The binder covers a mostly helical surface on a STAS domain-containing protein from Cerasicoccus. Leucines and valines make much of this surface hydrophobic, and charged side chains, including a pair of arginines, lie along its rim.

Target sequence: MITAENTNGTLILTIEARTLEAANAVAIKQAMQEAIGTPGGAVVVDLRQVELIDSAGVGVLLGINKYNQEKVALRNAGREVMSVLKLLRLQRLLLIEGA

The starting design is a helical minibinder of 81 residues: MSEAKRKIKEMAEKAKDLIERAKEKGLENEKVVKKLENMLDVLEYVDEKLDPEELKEIAPWLFPEGSSLVRTVKKVEKLLA

The predicted pose of the binder on its target:
């Protein structure tokens, strides 16, 4: 459901799903927390494959950011996902690369 | 208080109540309860950080009867009935 890799001291979590929504949000959140382990390192969530996000999915992003001590950035959001992120003003809370 | 702000506060309070009631019954690990917890995080975020005009913009995305939020609330209500 996710791929985790370290690059230059940053943990990059790639969501391996076309949607981030109620149906998979709990499983994805759990996998991301397990991959992060001890919170506080730099984390990037890569959204390149995600085409749709609903309120449960946004909750995952907010929750992971809180879990990791507000040290999460979002990368590669597509047009539809970026539209939702901007609608909710998430750039006020966390870094959205390419925003 | 605007209609959008009122609906967000009412939904956040409902979600909190349902989650607390689920915990009292030992149901906090049910998937639908965990989904509602994720959605409560969104409600609390927008209530705290967005102004009323911004909230009016998000209400059509968040509250339709077919939305994930509304469906999840109804499922938790049924779980606790």

All structures and outcomes here are computed predictions, not measurements. Each step mutates the template, meaning the best design so far, and is compared with it. Mutations always refer to the binder.

Step 1. What happens with Y45->A and W61->T together?

Prediction: The modelled interface deteriorates sharply, and the binder has no reliable placement. In the template, Y45 on helix 2 lies against target L62, L90 and L93 and hydrogen bonds to the backbone of L88 and R89. W61 on helix 3 covers target D54, S55, V58, V84, L87 and L88. Small side chains probably cannot fill the space these rings leave, though the two losses cannot be weighed separately.

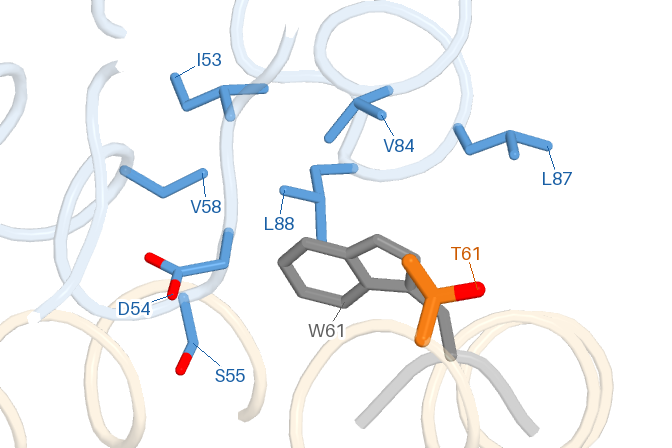
W61->T near target S55, V58, V84 and L88, with the old side chain in gray, the new one in orange and target residues in blue. Dashes in these pictures mark polar contacts in a single prediction; some don't hold up in repeat predictions, and the text doesn't count them.

Step 2. How does Y45->F fare on its own?

Prediction: It ranks worse. Phenylalanine keeps the ring against target L62, L90 and L93, but lacks the hydroxyl, and the hydrogen bonds to the target backbone disappear. This suggests that tyrosine's polar tip contributes something beyond the ring's hydrophobic contact.

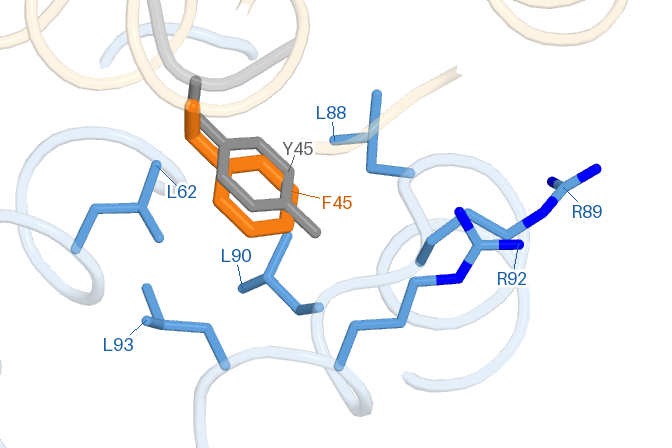
Y45->F among target L62, L88, R89, L90 and L93.

Step 3. What does I58->V do on helix 3?

Prediction: The modelled interface improves, and this design becomes the template. Valine is one carbon smaller yet still meets target L87 and L88, while binder L50 gains a contact with L88. The trimmed side chain may let its neighbours settle closer to the target.

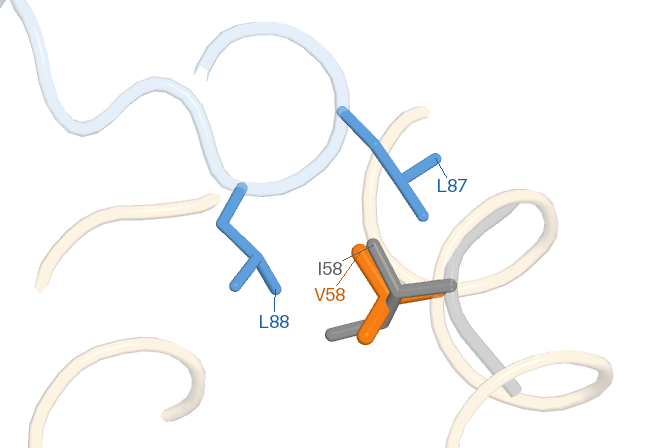
I58->V beside target L87 and L88.

Step 4. What follows from N38->G with L69->V?

Prediction: Predicted affinity rises, and both mutations enter the template. N38 on helix 2 hydrogen bonds to target K29 and rests on G59, whereas glycine only grazes G59. Position 69 on helix 4 brushes target S55 either way. Binder D41 gains contact with target L62 and a salt bridge to K66, while binder S68 loses its hydrogen bond to target D54. Removing a side chain opposite a target glycine may let the helices approach more closely, but neither mutation is tested alone.

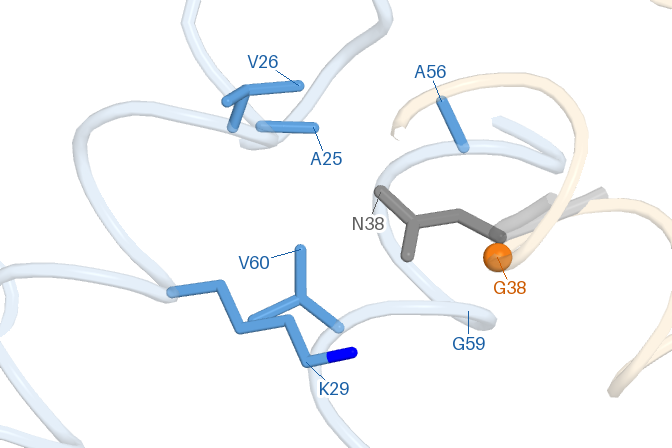
N38->G facing target K29, A56 and G59.

Step 5. How do K34->M, E57->D and V58->W work as a set?

Prediction: The design scores far below the template, with no dependable model of the complex. Before mutation, K34 touches target V26, E57 pairs with target R89, and binder V58 sits against target L87 and L88. Crowding by tryptophan is plausible where a smaller residue has just helped, although the other mutations could contribute.

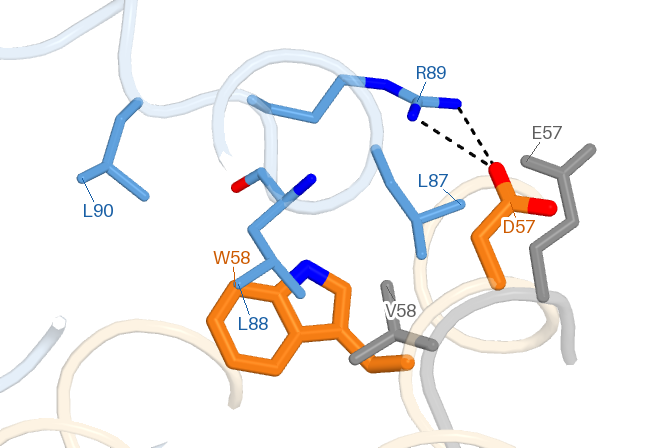
V58->W and E57->D near target L87, L88 and R89.

Step 6. What is the effect of K31->R and K49->R?

Prediction: The ranking is essentially unchanged, so the template stays. Both helix 2 mutations preserve a long, positive side chain. R31 leans on target V26 as lysine does. At position 49, a backbone hydrogen bond to target R92 gives way to light contact with R92 and L93, at no evident net cost.

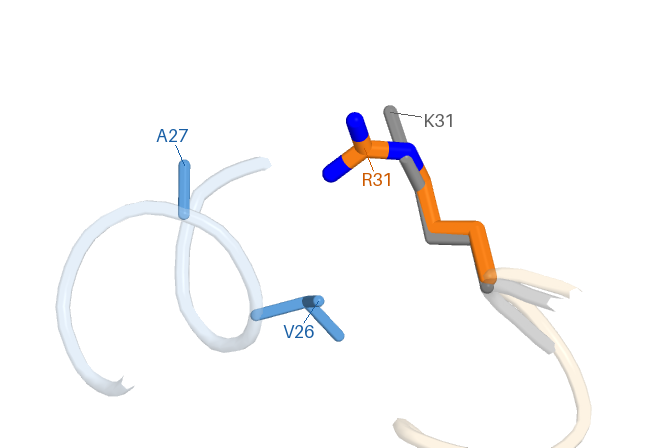
K31->R beside target V26 and A27.

Step 7. What comes of L62->F on the binder's helix 3?

Prediction: Predicted affinity falls steeply. The leucine hardly reaches target S55, while phenylalanine presses against it, and binder D41 loses its salt bridge to target K66. These contacts do not readily explain so large a drop. The bulkier ring may disturb how the binder's helices sit.

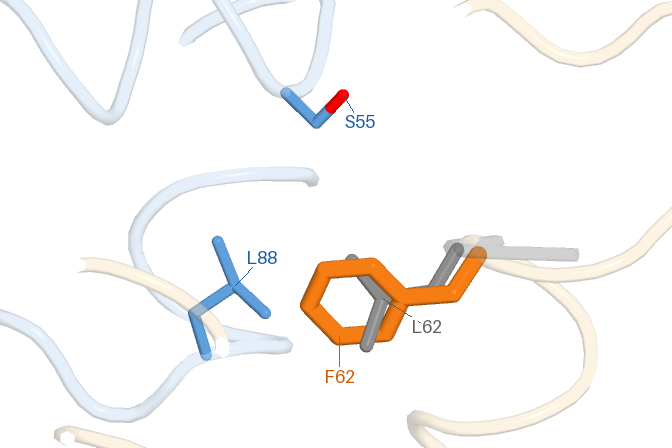
Binder L62->F near target S55 and L88.

Step 8. Where do K35->V, K49->E and V69->L take the design?

Prediction: It scores above the template and replaces it, with position 69 back to its original leucine. V35 keeps lysine's contact with target A22, E49 keeps the backbone hydrogen bond to target R92, and L69 still skims target S55. Elsewhere, binder K31 gains a hydrogen bond to the target's A23 backbone, M39 gains contact with target S55, and S68 recovers its bond to target D54, while D41 eases off target L62. Valine may suit the small nonpolar A22, and glutamate the positive rim, but the gain belongs to the set.

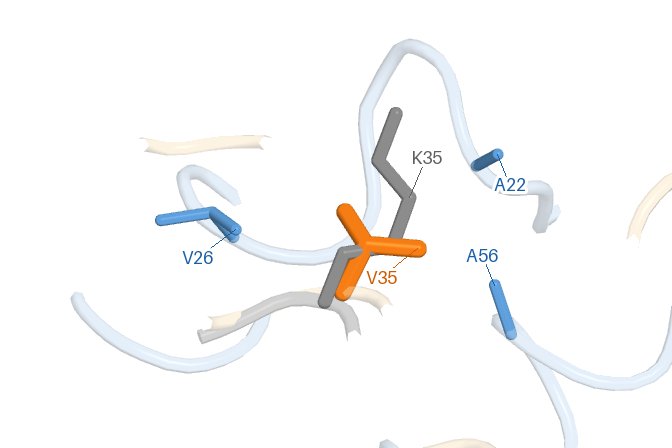
K35->V near target A22, V26 and A56.

Step 9. What about K31->M, Y45->R and E57->S?

Prediction: This variant ranks far worse, and its position on the target is uncertain. In the template, K31 contacts target A23 and V26, Y45 lies among the target's leucines, and E57 pairs with target R89. Arginine at 45 is a likely culprit, since it would bring positive charge into a hydrophobic site bordered by arginines, but it is not isolated here.

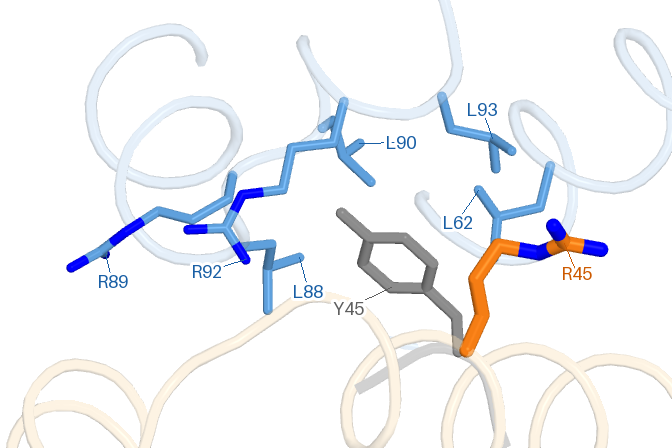
Y45->R laid onto the earlier design's pose, near target L62, R89, L90, R92 and L93.

Step 10. How does the interface respond to K34->Q and L50->A?

Prediction: In the model, it deteriorates greatly. Q34 retains the contact with target V26. L50, in the loop between helices 2 and 3, nestles against target L88 and R89, whereas alanine leaves both and just reaches R92. Binder E57 also loses its salt bridge to R89. The lost leucine packing is the likelier cause.

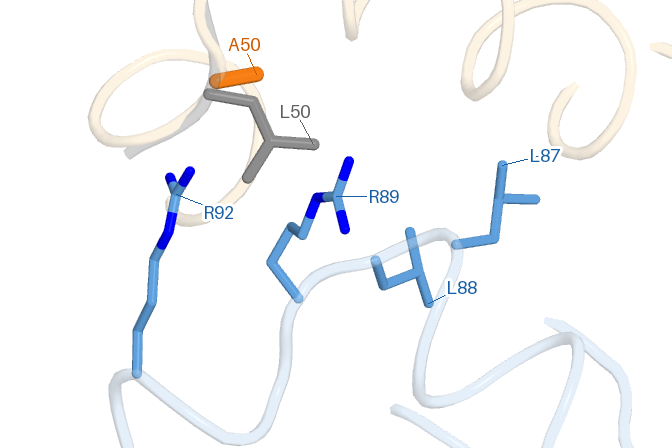
L50->A near target L88, R89 and R92.

Step 11. What do V35->L and E49->R bring?

Prediction: The design scores level with the template, which is kept. L35 reaches target V26 as well as A22, while binder M39 loses contact with target S55. R49 preserves the hydrogen bond to target R92, which uses the binder's backbone and needs no particular side chain. Tolerating this reversal suggests that charge at 49 matters little.

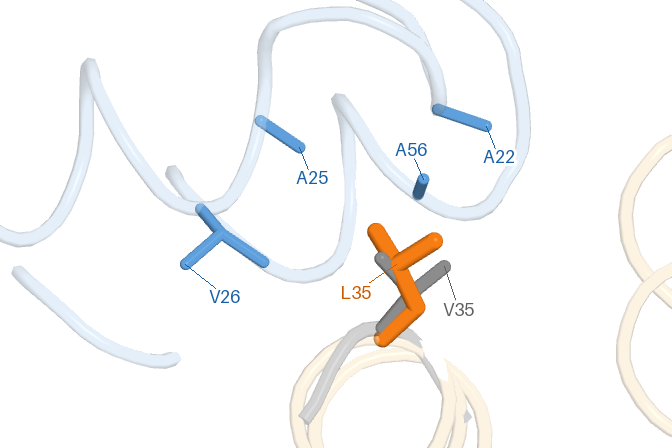
V35->L beside target A22 and V26.

Step 12. How does the combination K34->R, D41->E and L69->V compare?

Prediction: Predicted affinity holds about steady, and nothing is carried forward. R34 stays on target V26. Where D41 grazes target L62, the longer glutamate also brushes G63 and K66, without forming a salt bridge. V69 remains at the fringe of target S55, and binder S68 loses its packing with target D54. These conservative swaps seem to leave the central contacts intact.

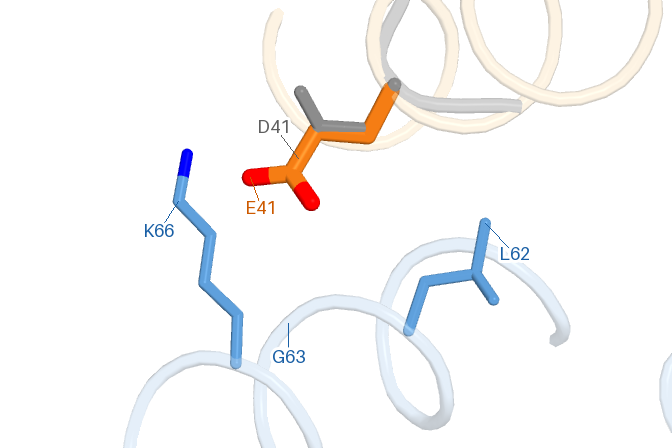
D41->E near target L62, G63 and K66.

Step 13. What happens when the only mutation is E57->R?

Prediction: The design ranks about the same, leaving the template in place. The salt bridge to target R89 vanishes, and arginine makes only glancing contact with target L87. That bridge appears dispensable, perhaps because binder E54 also pairs with R89.

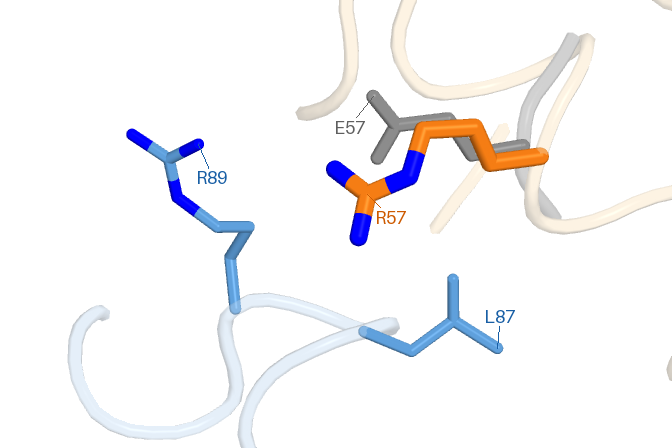
E57->R near target L87 and R89.

Step 14. What results from K34->N with W61->N?

Prediction: The variant scores far below the template. N34 has only a faint hold on target V26. Of the broad patch that tryptophan covers, N61 retains just target L87, giving up D54, S55, V58, V84 and L88. A small polar amide is a poor match for this largely hydrophobic surface, so position 61 probably accounts for most of the drop.

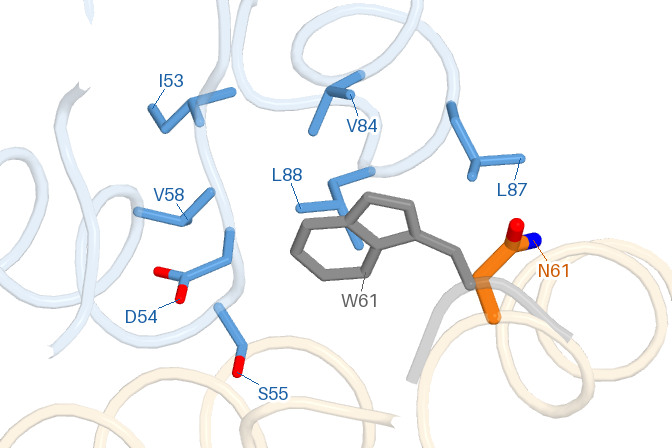
W61->N facing target S55, V58, V84, L87 and L88.

Step 15. How does helix 3 handle E54->D, E57->K and V58->L?

Prediction: The modelled interface is about as good as before, and the template stands. Binder D54 keeps the salt bridge to target R89 but loses glutamate's packing there and its bridge to R92. K57 trades its R89 pairing for slight contact with target L87, and L58 meets L87 and L88 as valine does. One acid beside R89 may be enough, and leucine fits at 58 in this combination.

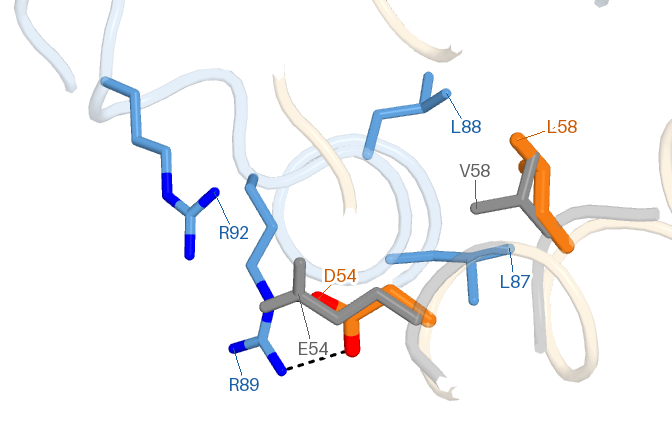
V58->L and E54->D near target L87, L88, R89 and R92.

Step 16. What is the outcome of G38->R and V42->F?

Prediction: The design ranks much worse, and no trustworthy binding arrangement emerges. In the template, G38 lies just off target G59, and V42 fits against target V58 and L62. Both mutations add bulk where helix 2 runs close to the target, so either could force the surfaces apart.

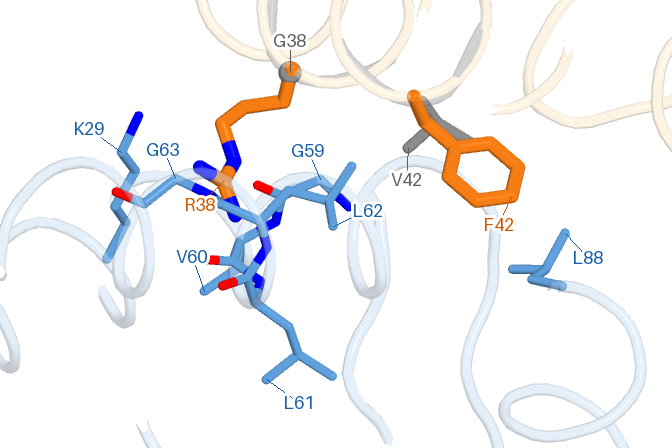
V42->F and G38->R laid onto the earlier design's pose, near target K29, G59, L62 and G63.

Step 17. How do D41->I and E49->W perform?

Prediction: Predicted affinity falls heavily, leaving the binder's placement unresolved. The template's D41 only skims target L62, and E49 bonds to target R92 through its backbone, so the contacts offer little explanation. Both positions have accepted other charged residues, and large hydrophobic ones may be unsuitable at one or both.

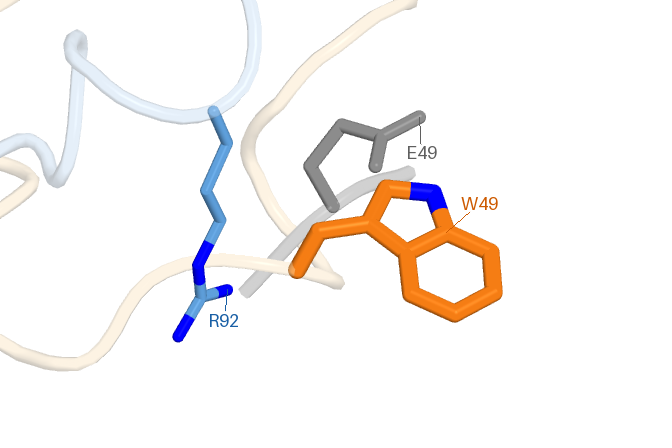
E49->W laid onto the earlier design's pose, beside target R92.

Step 18. What changes with K34->R, L50->I and S68->A?

Prediction: The design scores below the template. R34 still touches target V26, and I50 still meets target L88 and R89, but binder E54 loses its packing against R89. A68 stays beside target D54 without the hydroxyl needed for a hydrogen bond. Since R34 is tolerated in step 12, the reshaped side chain at 50 or the missing hydroxyl is more likely responsible.

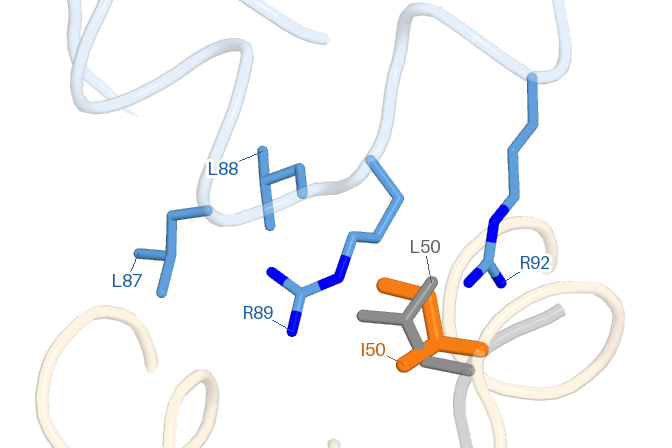
L50->I near target L87, L88, R89 and R92.

The best design overall is the template from step 8. It carries K35->V, N38->G, K49->E and I58->V, ranks far better than the start, and has a confidently predicted interface.

Final sequence: MSEAKRKIKEMAEKAKDLIERAKEKGLENEKVVKVLEGMLDVLEYVDEELDPEELKEVAPWLFPEGSSLVRTVKKVEKLLA

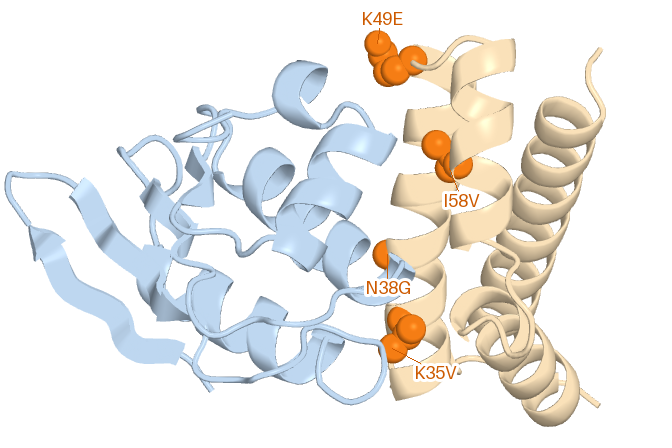
The whole final complex, with the target in pale blue, the binder in pale orange and the side chains that differ from the start as orange spheres.

For this target, the predictions favor a hydrophobic centre carried by binder Y45, W61 and L50. Tyrosine supplies both a ring for target L62, L90 and L93 and a hydroxyl for the nearby backbone. Tryptophan spans the patch around target V58, V84, L87 and L88, and leucine holds the loop against L88 and R89.

Around these, the predictions favor compact residues on the binder: glycine at 38, valine at 42, and valine or leucine at 35 and 58. An acid at 54 pairs with target R89, and serine at 68 hydrogen bonds to target D54, though neither is tested alone. Binder positions 49 and 57 accept either charge.

The changes to avoid are removing the Y45 hydroxyl and putting phenylalanine at binder position 62. With less certainty, because the mutations come in groups, the predictions also disfavor shrinking 45, 50 or 61, placing very bulky residues at 38, 42 or 58, and making 41 and 49 hydrophobic.